The target is Peptidase T from Staphylococcus, possibly a single domain of it: MKKDIIDRLTKYVIIDTQSDPESNTTPSTEKQWNLLNLLQQELTDLGLETELDDNGYLFATLASNVEADLPTVSFLAHVDTSPDFNATNVNPQIIENYDGNTIKLGDTTRELSQDVFPGLKQVEGHTLMITDGTSLLGADDKAGVVEIMEAVKYLTEHPEIKHGDIRIAFTPDEEIGKGTSRI

The starting design is a 72-residue minibinder: MRFDDPLREVVVLDESFFILRSAERSGNRLTIGIFYAKDIEDFIRKLREIVEEARRRGIKEIIIIFEPVRFR

Co-folded model of the target and the binder:
């Protein structure tokens, strides 16, 4: 499970999907199609019906495995990353069993310390993925994309778990305020 | 809040989900912004509980918006 999450998150964060607020297209960058096409293939391989529309909205359905009329559950996440920081050459670092000490970001002069970032105390003892200091990581929202993909994979692997229709929507351009404008 | 330095994105890899729950109902639709789950089995269990409660209340759609965990 942990290895699967590491592998999937790494695969997605290294794909540049940066949005562009100056663009007139939807998706705002052609880069976003790279992750959207990968996700469509992975969902198809899991047996879901998919639709990737002309505006870069990827929809998928995991059909109900029960006769009962259950509420439809939709999982939403966006594929784009912020236009406000470097999104190329993403090289994530793994910190195993974080000990609470200041973390040096790659070979840069940048650091994450609990003095400046007190939230790091909450994650002591855990295995972490962080940036190497030269780029964003893209956890917003590629971590959400990973969670959706792992949840749906788990359901397909455990057909004894009964569910209604489950839908997925992966959207472009949330970081520039357009994520749901075409839904 | 979105003012955070993108260098402070931290993903916990040995715990599957941390999701801060919020919920909003509009008619027969329930939108959940974030909720917490320890791992995938815990997530599935909590999802099934939400679906059953939604069914009892006549809710027809549940929308779960996945957002990254923020550590402050």
């Amino acid at each position: 499970m942990k290895k699967d999450i590491i592998d999937r998150l790494t695969k997605y964060v290294i794909i540049d999907t940066q949005s562009d607020p100056e663009s007139n297209t939807t998706p705002s960058t052609e880069k976003q199609w790279n992750l959207l096409n990968l996700l469509q293939q992975e969902l198809t391989d899991l047996g879901l019906e998919t639709e990737l529309d002309d505006n870069g909205y990827l929809f998928a359905t995991l059909a109900s495995n029960v006769e009962a009329d259950l509420p439809t559950v939709s999982f939403l996440a966006h594929v784009d990353t912020s236009p406000d920081f470097n999104a190329t050459n993403v090289n994530p670092q793994i910190i195993e069993n974080y000990d609470g000490n200041t973390i040096k970001l790659g070979d840069t002069t940048r650091e994450l310390s609990q003095d400046v970032f007190p939230g790091l105390k909450q994650v002591e003892g855990h295995t972490l993925m962080i940036t190497d200091g030269t780029s964003l990581l893209g956890a917003d929202d590629k971590a959400g994309v990973v969670e959706i993909m792992e949840a749906v994979k788990y359901l397909t692997e455990h057909p004894e778990i009964k569910h209604g229709d489950i839908r997925i929507a992966f959207t472009p351009d949330e970081e520039i305020g357009k994520g749901t404008s075409r839904i | 809040m979105r003012f955070d330095d993108p260098l402070r994105e931290v993903v916990v890899l040995d715990e599957s989900f941390f999701i801060l729950r919020s919920a909003e109902r509009s008619g027969n639709r329930l939108t959940i912004g974030i909720f917490y789950a320890k791992d995938i089995e815990d997530f599935i269990r909590k999802l099934r509980e939400i679906v059953e409660e939604a069914r009892r209340r006549g809710i027809k759609e549940i929308i779960i918006i996945f957002e990254p965990v923020r550590f402050r």

The site has two main parts. In one, an extended binder loop, Pro6 to Glu15, pairs with the backbone of target Thr127 and Met129 and lies against target Phe117, Val123 and His126. In the other, the binder's third strand pairs with the target strand from Thr72 to Leu76, while its first helix covers target Val73, Phe75, Ala151 and Tyr154.

All structures and effects on binding here are computed predictions, not measurements. Each variant is compared with its parent, the best design so far.

## Variant 1: Val12Ile

Binder Val12, in the extended loop, rests against target Val123 and His126. With Val12Ile, predicted affinity is similar, and the parent stays. Isoleucine touches the same residues, so its extra carbon seems to add little.

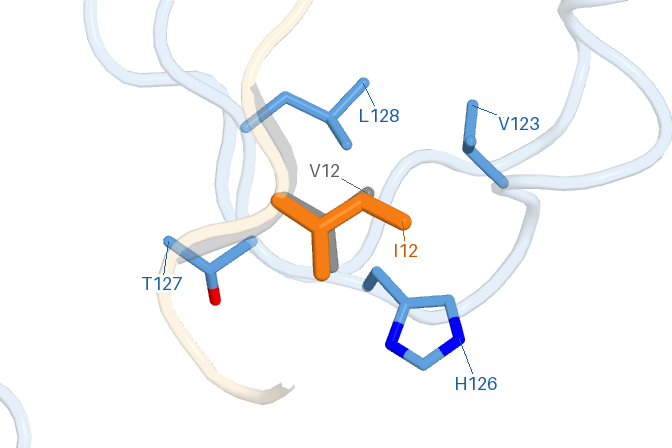
Val12Ile beside target Val123 and His126, with the old side chain gray, the new one orange and target residues blue. The close-ups each come from a single predicted structure, whose polar contacts are dashed; the text counts only contacts that most of the models share.

## Variant 2: Asp14Asn

In the same loop, Asp14 hydrogen-bonds to target His126 and the backbone of target Thr127. With Asp14Asn, the design is predicted to rank below the parent as a binder and is dropped. Asparagine keeps the backbone bond but loses the bond to His126 and the packing against Thr127. The histidine may prefer a carboxylate to a neutral amide.

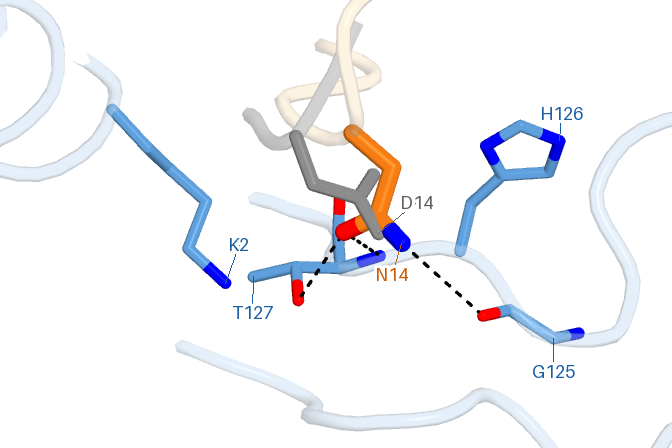
Asp14Asn with target Lys2, His126 and Thr127.

## Variant 3: Val12Ser

Val12Ser puts a small polar group where valine meets target Val123 and His126. The modelled hold on the target is neither tighter nor looser, so valine remains. Serine gives up the packing but hydrogen-bonds to His126, and binder Asp14 gains a salt bridge to target Lys2. The polar gains plausibly offset the lost packing.

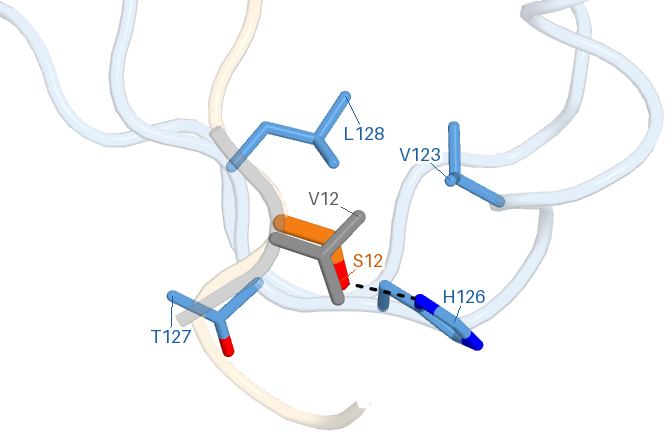
Val12Ser with target Val123, His126 and Thr127.

## Variant 4: Phe71Ile

Near the binder's C-terminus, Phe71 lies against target Phe117, Gly119, Gln122 and Val123. After Phe71Ile, the predicted interface is about as stable as before, and the parent stands. Isoleucine retains these contacts except Gln122, suggesting that the patch does not need an aromatic ring.

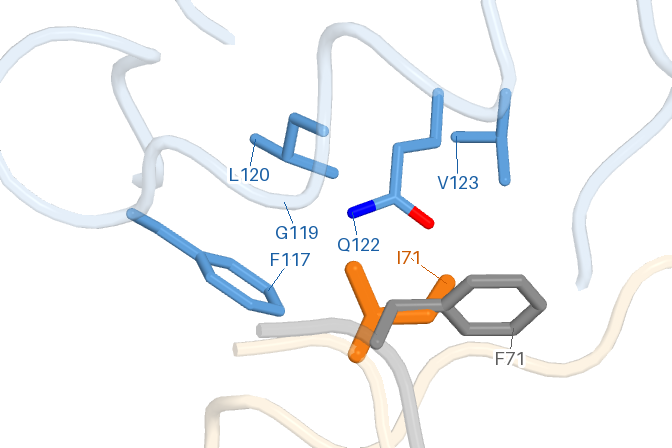
Phe71Ile with target Phe117, Gly119, Gln122 and Val123.

## Variant 5: Arg8Leu

Binder Arg8, in the extended loop, leans on target Phe117. For Arg8Leu, the model predicts impaired binding, and the replacement is discarded. Leucine keeps that contact and adds target Leu112, while a backbone hydrogen bond between binder Arg72 and target Gly119 disappears. The local contacts do not explain the decline.

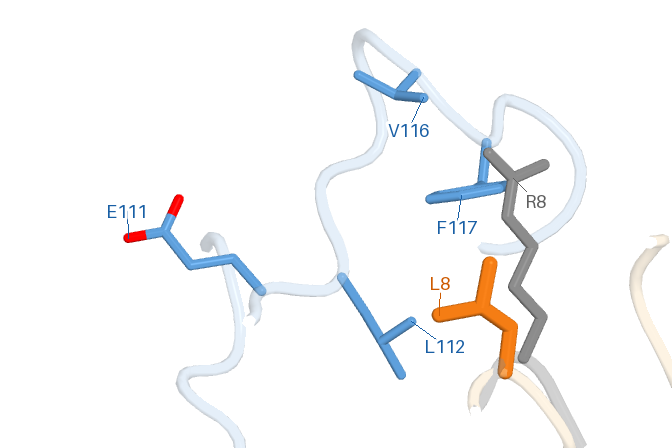
Arg8Leu with target Leu112, Val116 and Phe117.

## Variant 6: Lys38Phe

Lys38 sits in the loop before the binder's first helix and makes no lasting contact with the target. Lys38Phe is predicted to improve binding, and this variant becomes the parent.

The ring settles against target Ile5, Ala143 and Val146, a nonpolar patch formed by helices. Nearby, binder Tyr36 now touches target Ala143, and the backbone of binder Ala37 hydrogen-bonds to target Glu147. Phenylalanine probably buries surface that suits a charged lysine poorly, and it may steady its neighbours as well.

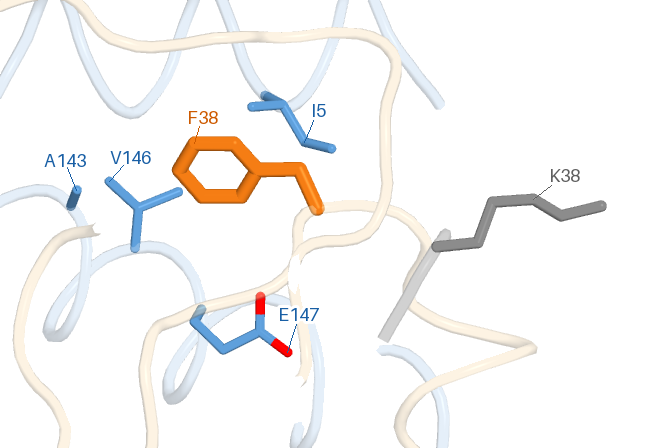
Lys38Phe with target Ile5, Ala143, Val146 and Glu147, the old binder overlaid on the new pose.

## Variant 7: Phe3Tyr

Phe3, near the binder's N-terminus, has no steady partner on the target. With Phe3Tyr, the design is expected to rank alongside the parent, which is retained. Tyrosine also stays off the interface, a likely reason its hydroxyl matters little. Binder Tyr36 gains hydrogen bonds to target Asp141 and the Ala139 backbone, without evident benefit.

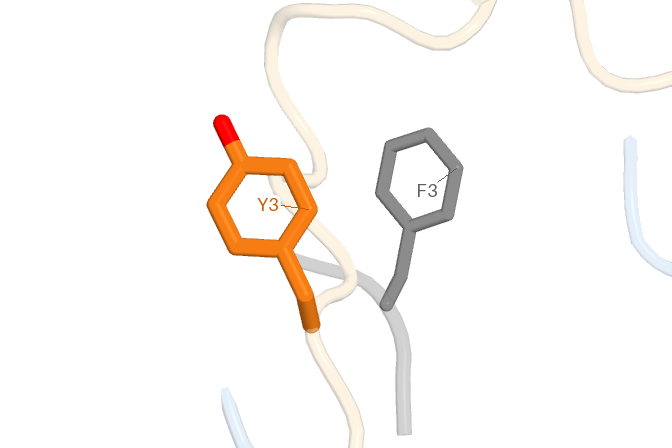
Phe3Tyr, with the old binder overlaid on the new pose and no target residue near enough to draw.

## Variant 8: Phe71Leu

Phe71Leu replaces the binder ring that contacts target Phe117, Gly119, Gln122 and Val123. The computed grip on the target is essentially unchanged, and phenylalanine stays. Like isoleucine, leucine lets go of Gln122 alone. A medium-sized hydrophobic side chain appears sufficient here.

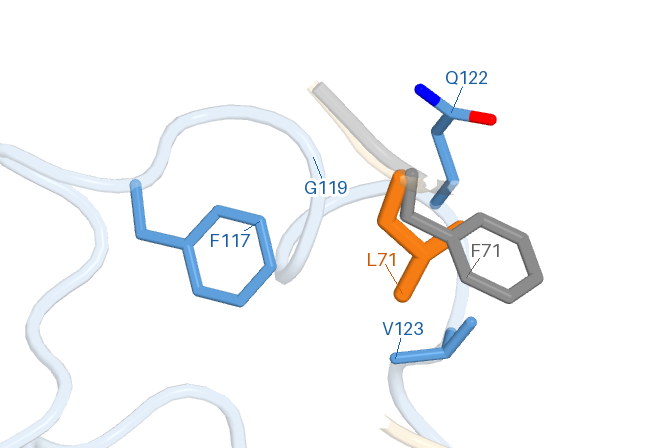
Phe71Leu with target Phe117, Gly119, Gln122 and Val123.

## Variant 9: Lys60Asp

Just before the binder's third strand, Lys60 forms a backbone-to-backbone hydrogen bond with target Thr72. The modelled interface after Lys60Asp is about as stable as the parent's, and the replacement is not kept. Aspartate makes the same bond. Reversing the charge is probably tolerated because this contact uses only the main chain.

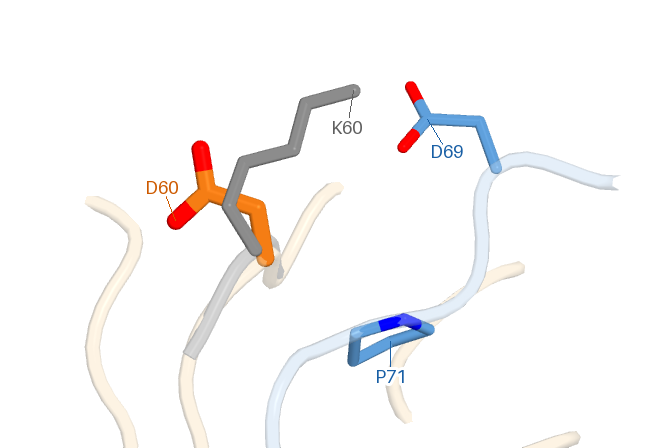
Lys60Asp with target Asp69 and Pro71.

## Variant 10: Pro68Leu

Pro68, in the loop after the binder's third strand, touches target Asp140. The prediction for Pro68Leu is improved binding, so the parent now carries Lys38Phe/Pro68Leu.

Leucine contacts both Ala139 and Asp140 of the target. Its longer side chain may cover this target loop better, and removing the proline ring may let the backbone adjust. The gain comes despite some losses, including the hydrogen bond from binder Glu9 to the backbone of target Leu137.

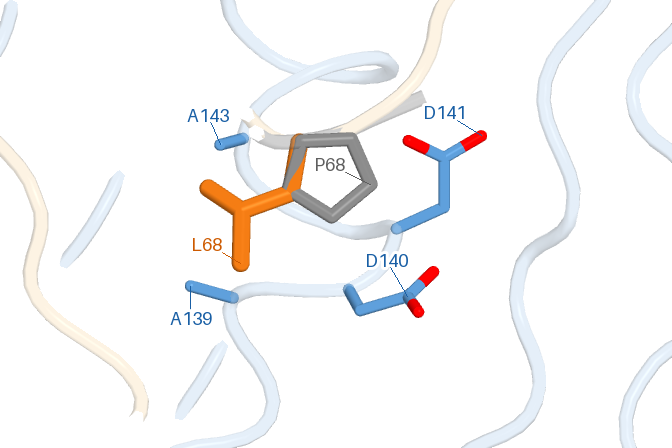
Pro68Leu with target Ala139, Asp140, Asp141 and Ala143.

## Variant 11: Met1Tyr

The binder's Met1 makes no persistent target contact. With Met1Tyr, predicted affinity is lower, and the parent stays. Tyrosine reaches target Val123, and new salt bridges form elsewhere. However, binder Val10 leaves target Phe117, and binder Glu41 loses its hydrogen bond to target Tyr154. Engaging the terminus may disturb contacts worth more than those it adds.

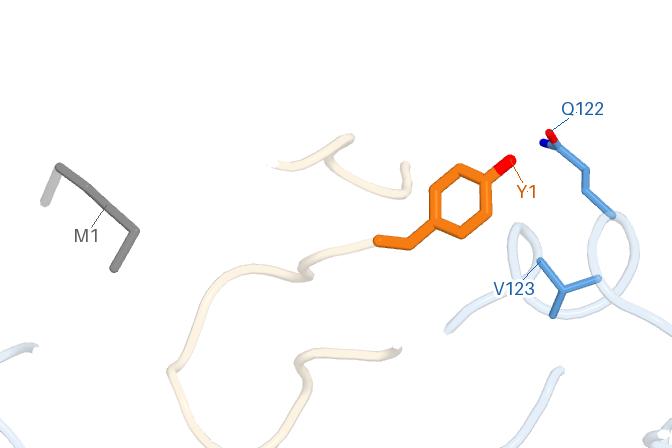
Met1Tyr with target Gln122 and Val123, the old binder overlaid on the new pose.

## Variant 12: Leu13Ile

Binder Leu13 nestles among target Ile6, Thr127, Leu128 and Met129, and pairs with the Thr127 backbone. Leu13Ile appears to have no real effect on predicted binding and is not carried forward. Isoleucine preserves the pairing, loses Leu128 and picks up target Lys2 and Ile5. This looks like an even exchange between similarly sized hydrophobic groups.

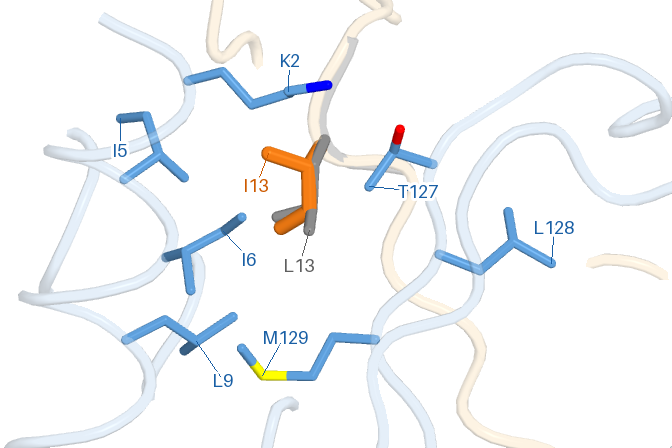
Leu13Ile with target Lys2, Ile5, Ile6, Thr127, Leu128 and Met129.

## Variant 13: Arg8Asn

In the current parent, Arg8 touches target Phe117 and also hydrogen-bonds to the backbone of target Val116. For Arg8Asn, the model gives roughly unaltered binding, and arginine remains. Asparagine loses that bond and contacts target Leu112 and Phe117, while binder Glu9 regains its bond to the target Leu137 backbone. Leucine at position 8 touches the same residues yet fares worse against its own parent, so polarity may matter here.

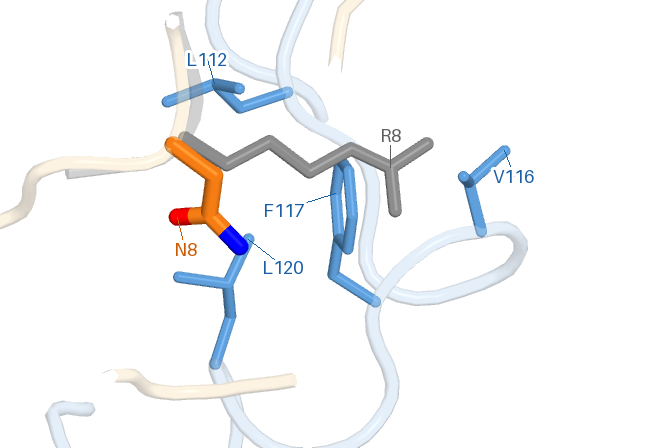
Arg8Asn with target Leu112, Val116, Phe117 and Leu120.

## Variant 14: Leu47Gly

Leu47 projects from the binder's first helix onto target Val73 and Phe75. With Leu47Gly, the design is predicted to rank below the parent and is set aside. Glycine reaches neither residue, and binder Ile44 loses contact with target Ile161. The replacement probably leaves a gap over the hydrophobic strand, and glycine may also weaken the helix.

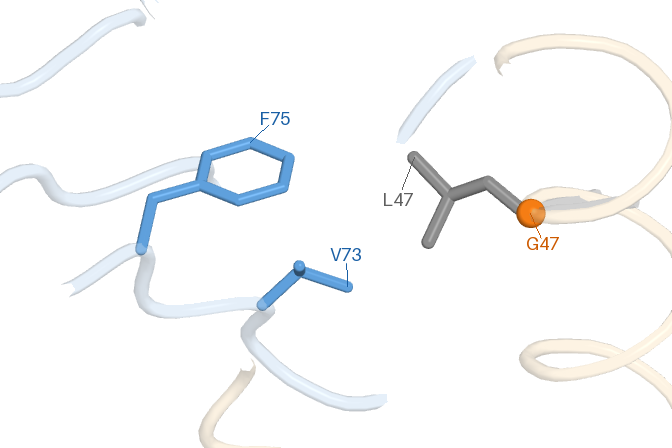
Leu47Gly with target Val73 and Phe75.

## Variant 15: Arg8Ile

Arg8Ile removes the binder arginine that meets target Phe117 and the Val116 backbone. The predicted hold is looser, so the parent stands. Isoleucine touches target Leu112 and Phe117 but lacks the hydrogen bond. Asparagine lacks it too without penalty, so that loss alone is not the explanation. Together, the replacements suggest that this position prefers a polar side chain.

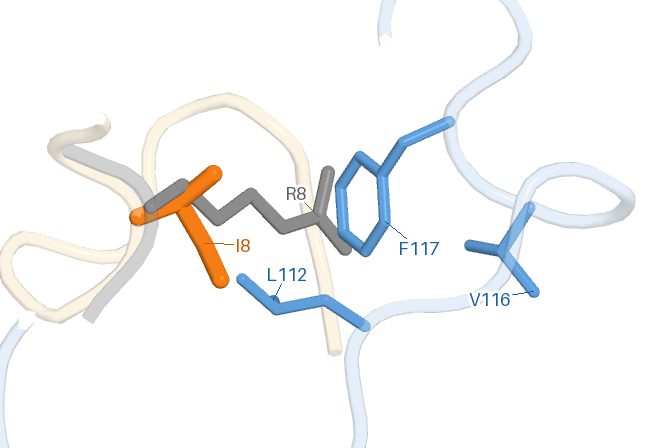
Arg8Ile with target Leu112, Val116 and Phe117.

## Variant 16: Phe38Lys

Binder Phe38 now lies against target Ile5, Ala143, Val146 and Glu147, and Phe38Lys restores the starting residue while keeping Leu68. The resulting interface is predicted to be far less stable, and phenylalanine is retained. Lysine makes no steady contact with the patch, which supports the inference that the ring serves as a hydrophobic anchor.

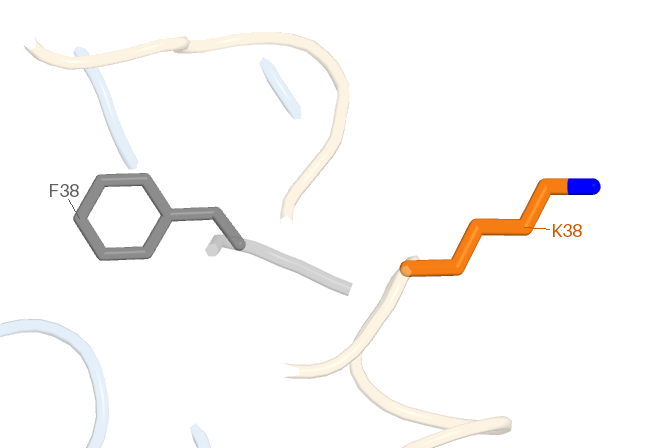
Phe38Lys, with the old binder overlaid on the new pose and no target residue near enough to draw.

## What the target wants

The best design is Lys38Phe/Pro68Leu: MRFDDPLREVVVLDESFFILRSAERSGNRLTIGIFYAFDIEDFIRKLREIVEEARRRGIKEIIIIFELVRFR

It is predicted to bind far better than the starting design, and its interface is modelled with confidence.

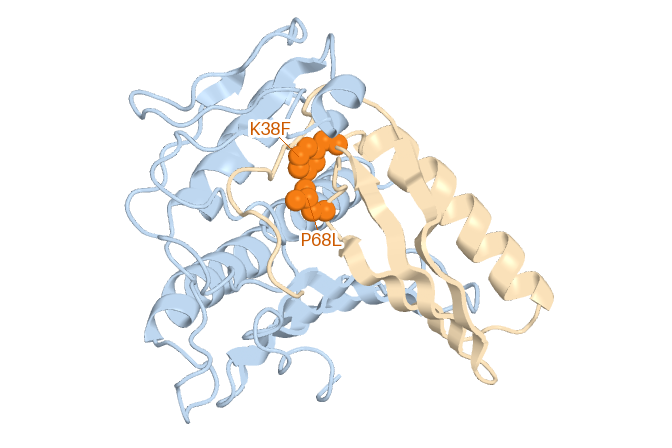
The final complex, with the target pale blue, the binder pale orange and the Lys38Phe/Pro68Leu side chains as orange spheres.

The predictions favor a binder that pairs its backbone with the target strands at Thr72 to Leu76 and Thr127 to Met129, and covers the nonpolar surfaces nearby. The clearest side-chain preferences are phenylalanine at binder position 38, against target Ile5, Ala143 and Val146; leucine at 47, over target Val73 and Phe75; and leucine at 68, beside target Ala139 and Asp140. They also favor aspartate at binder position 14, facing target His126, and a polar residue such as arginine or asparagine at 8.

Binder positions 13 and 71 accept the other hydrophobic side chains tried, while 3, 12 and 60 tolerate their replacements without gain. The predictions argue against lysine at 38, glycine at 47, asparagine at 14, leucine or isoleucine at 8, and tyrosine at 1. At positions 8 and 1, predicted binding falls even though the new side chain touches more of the target, so each added contact has to be weighed against what changes across the rest of the interface.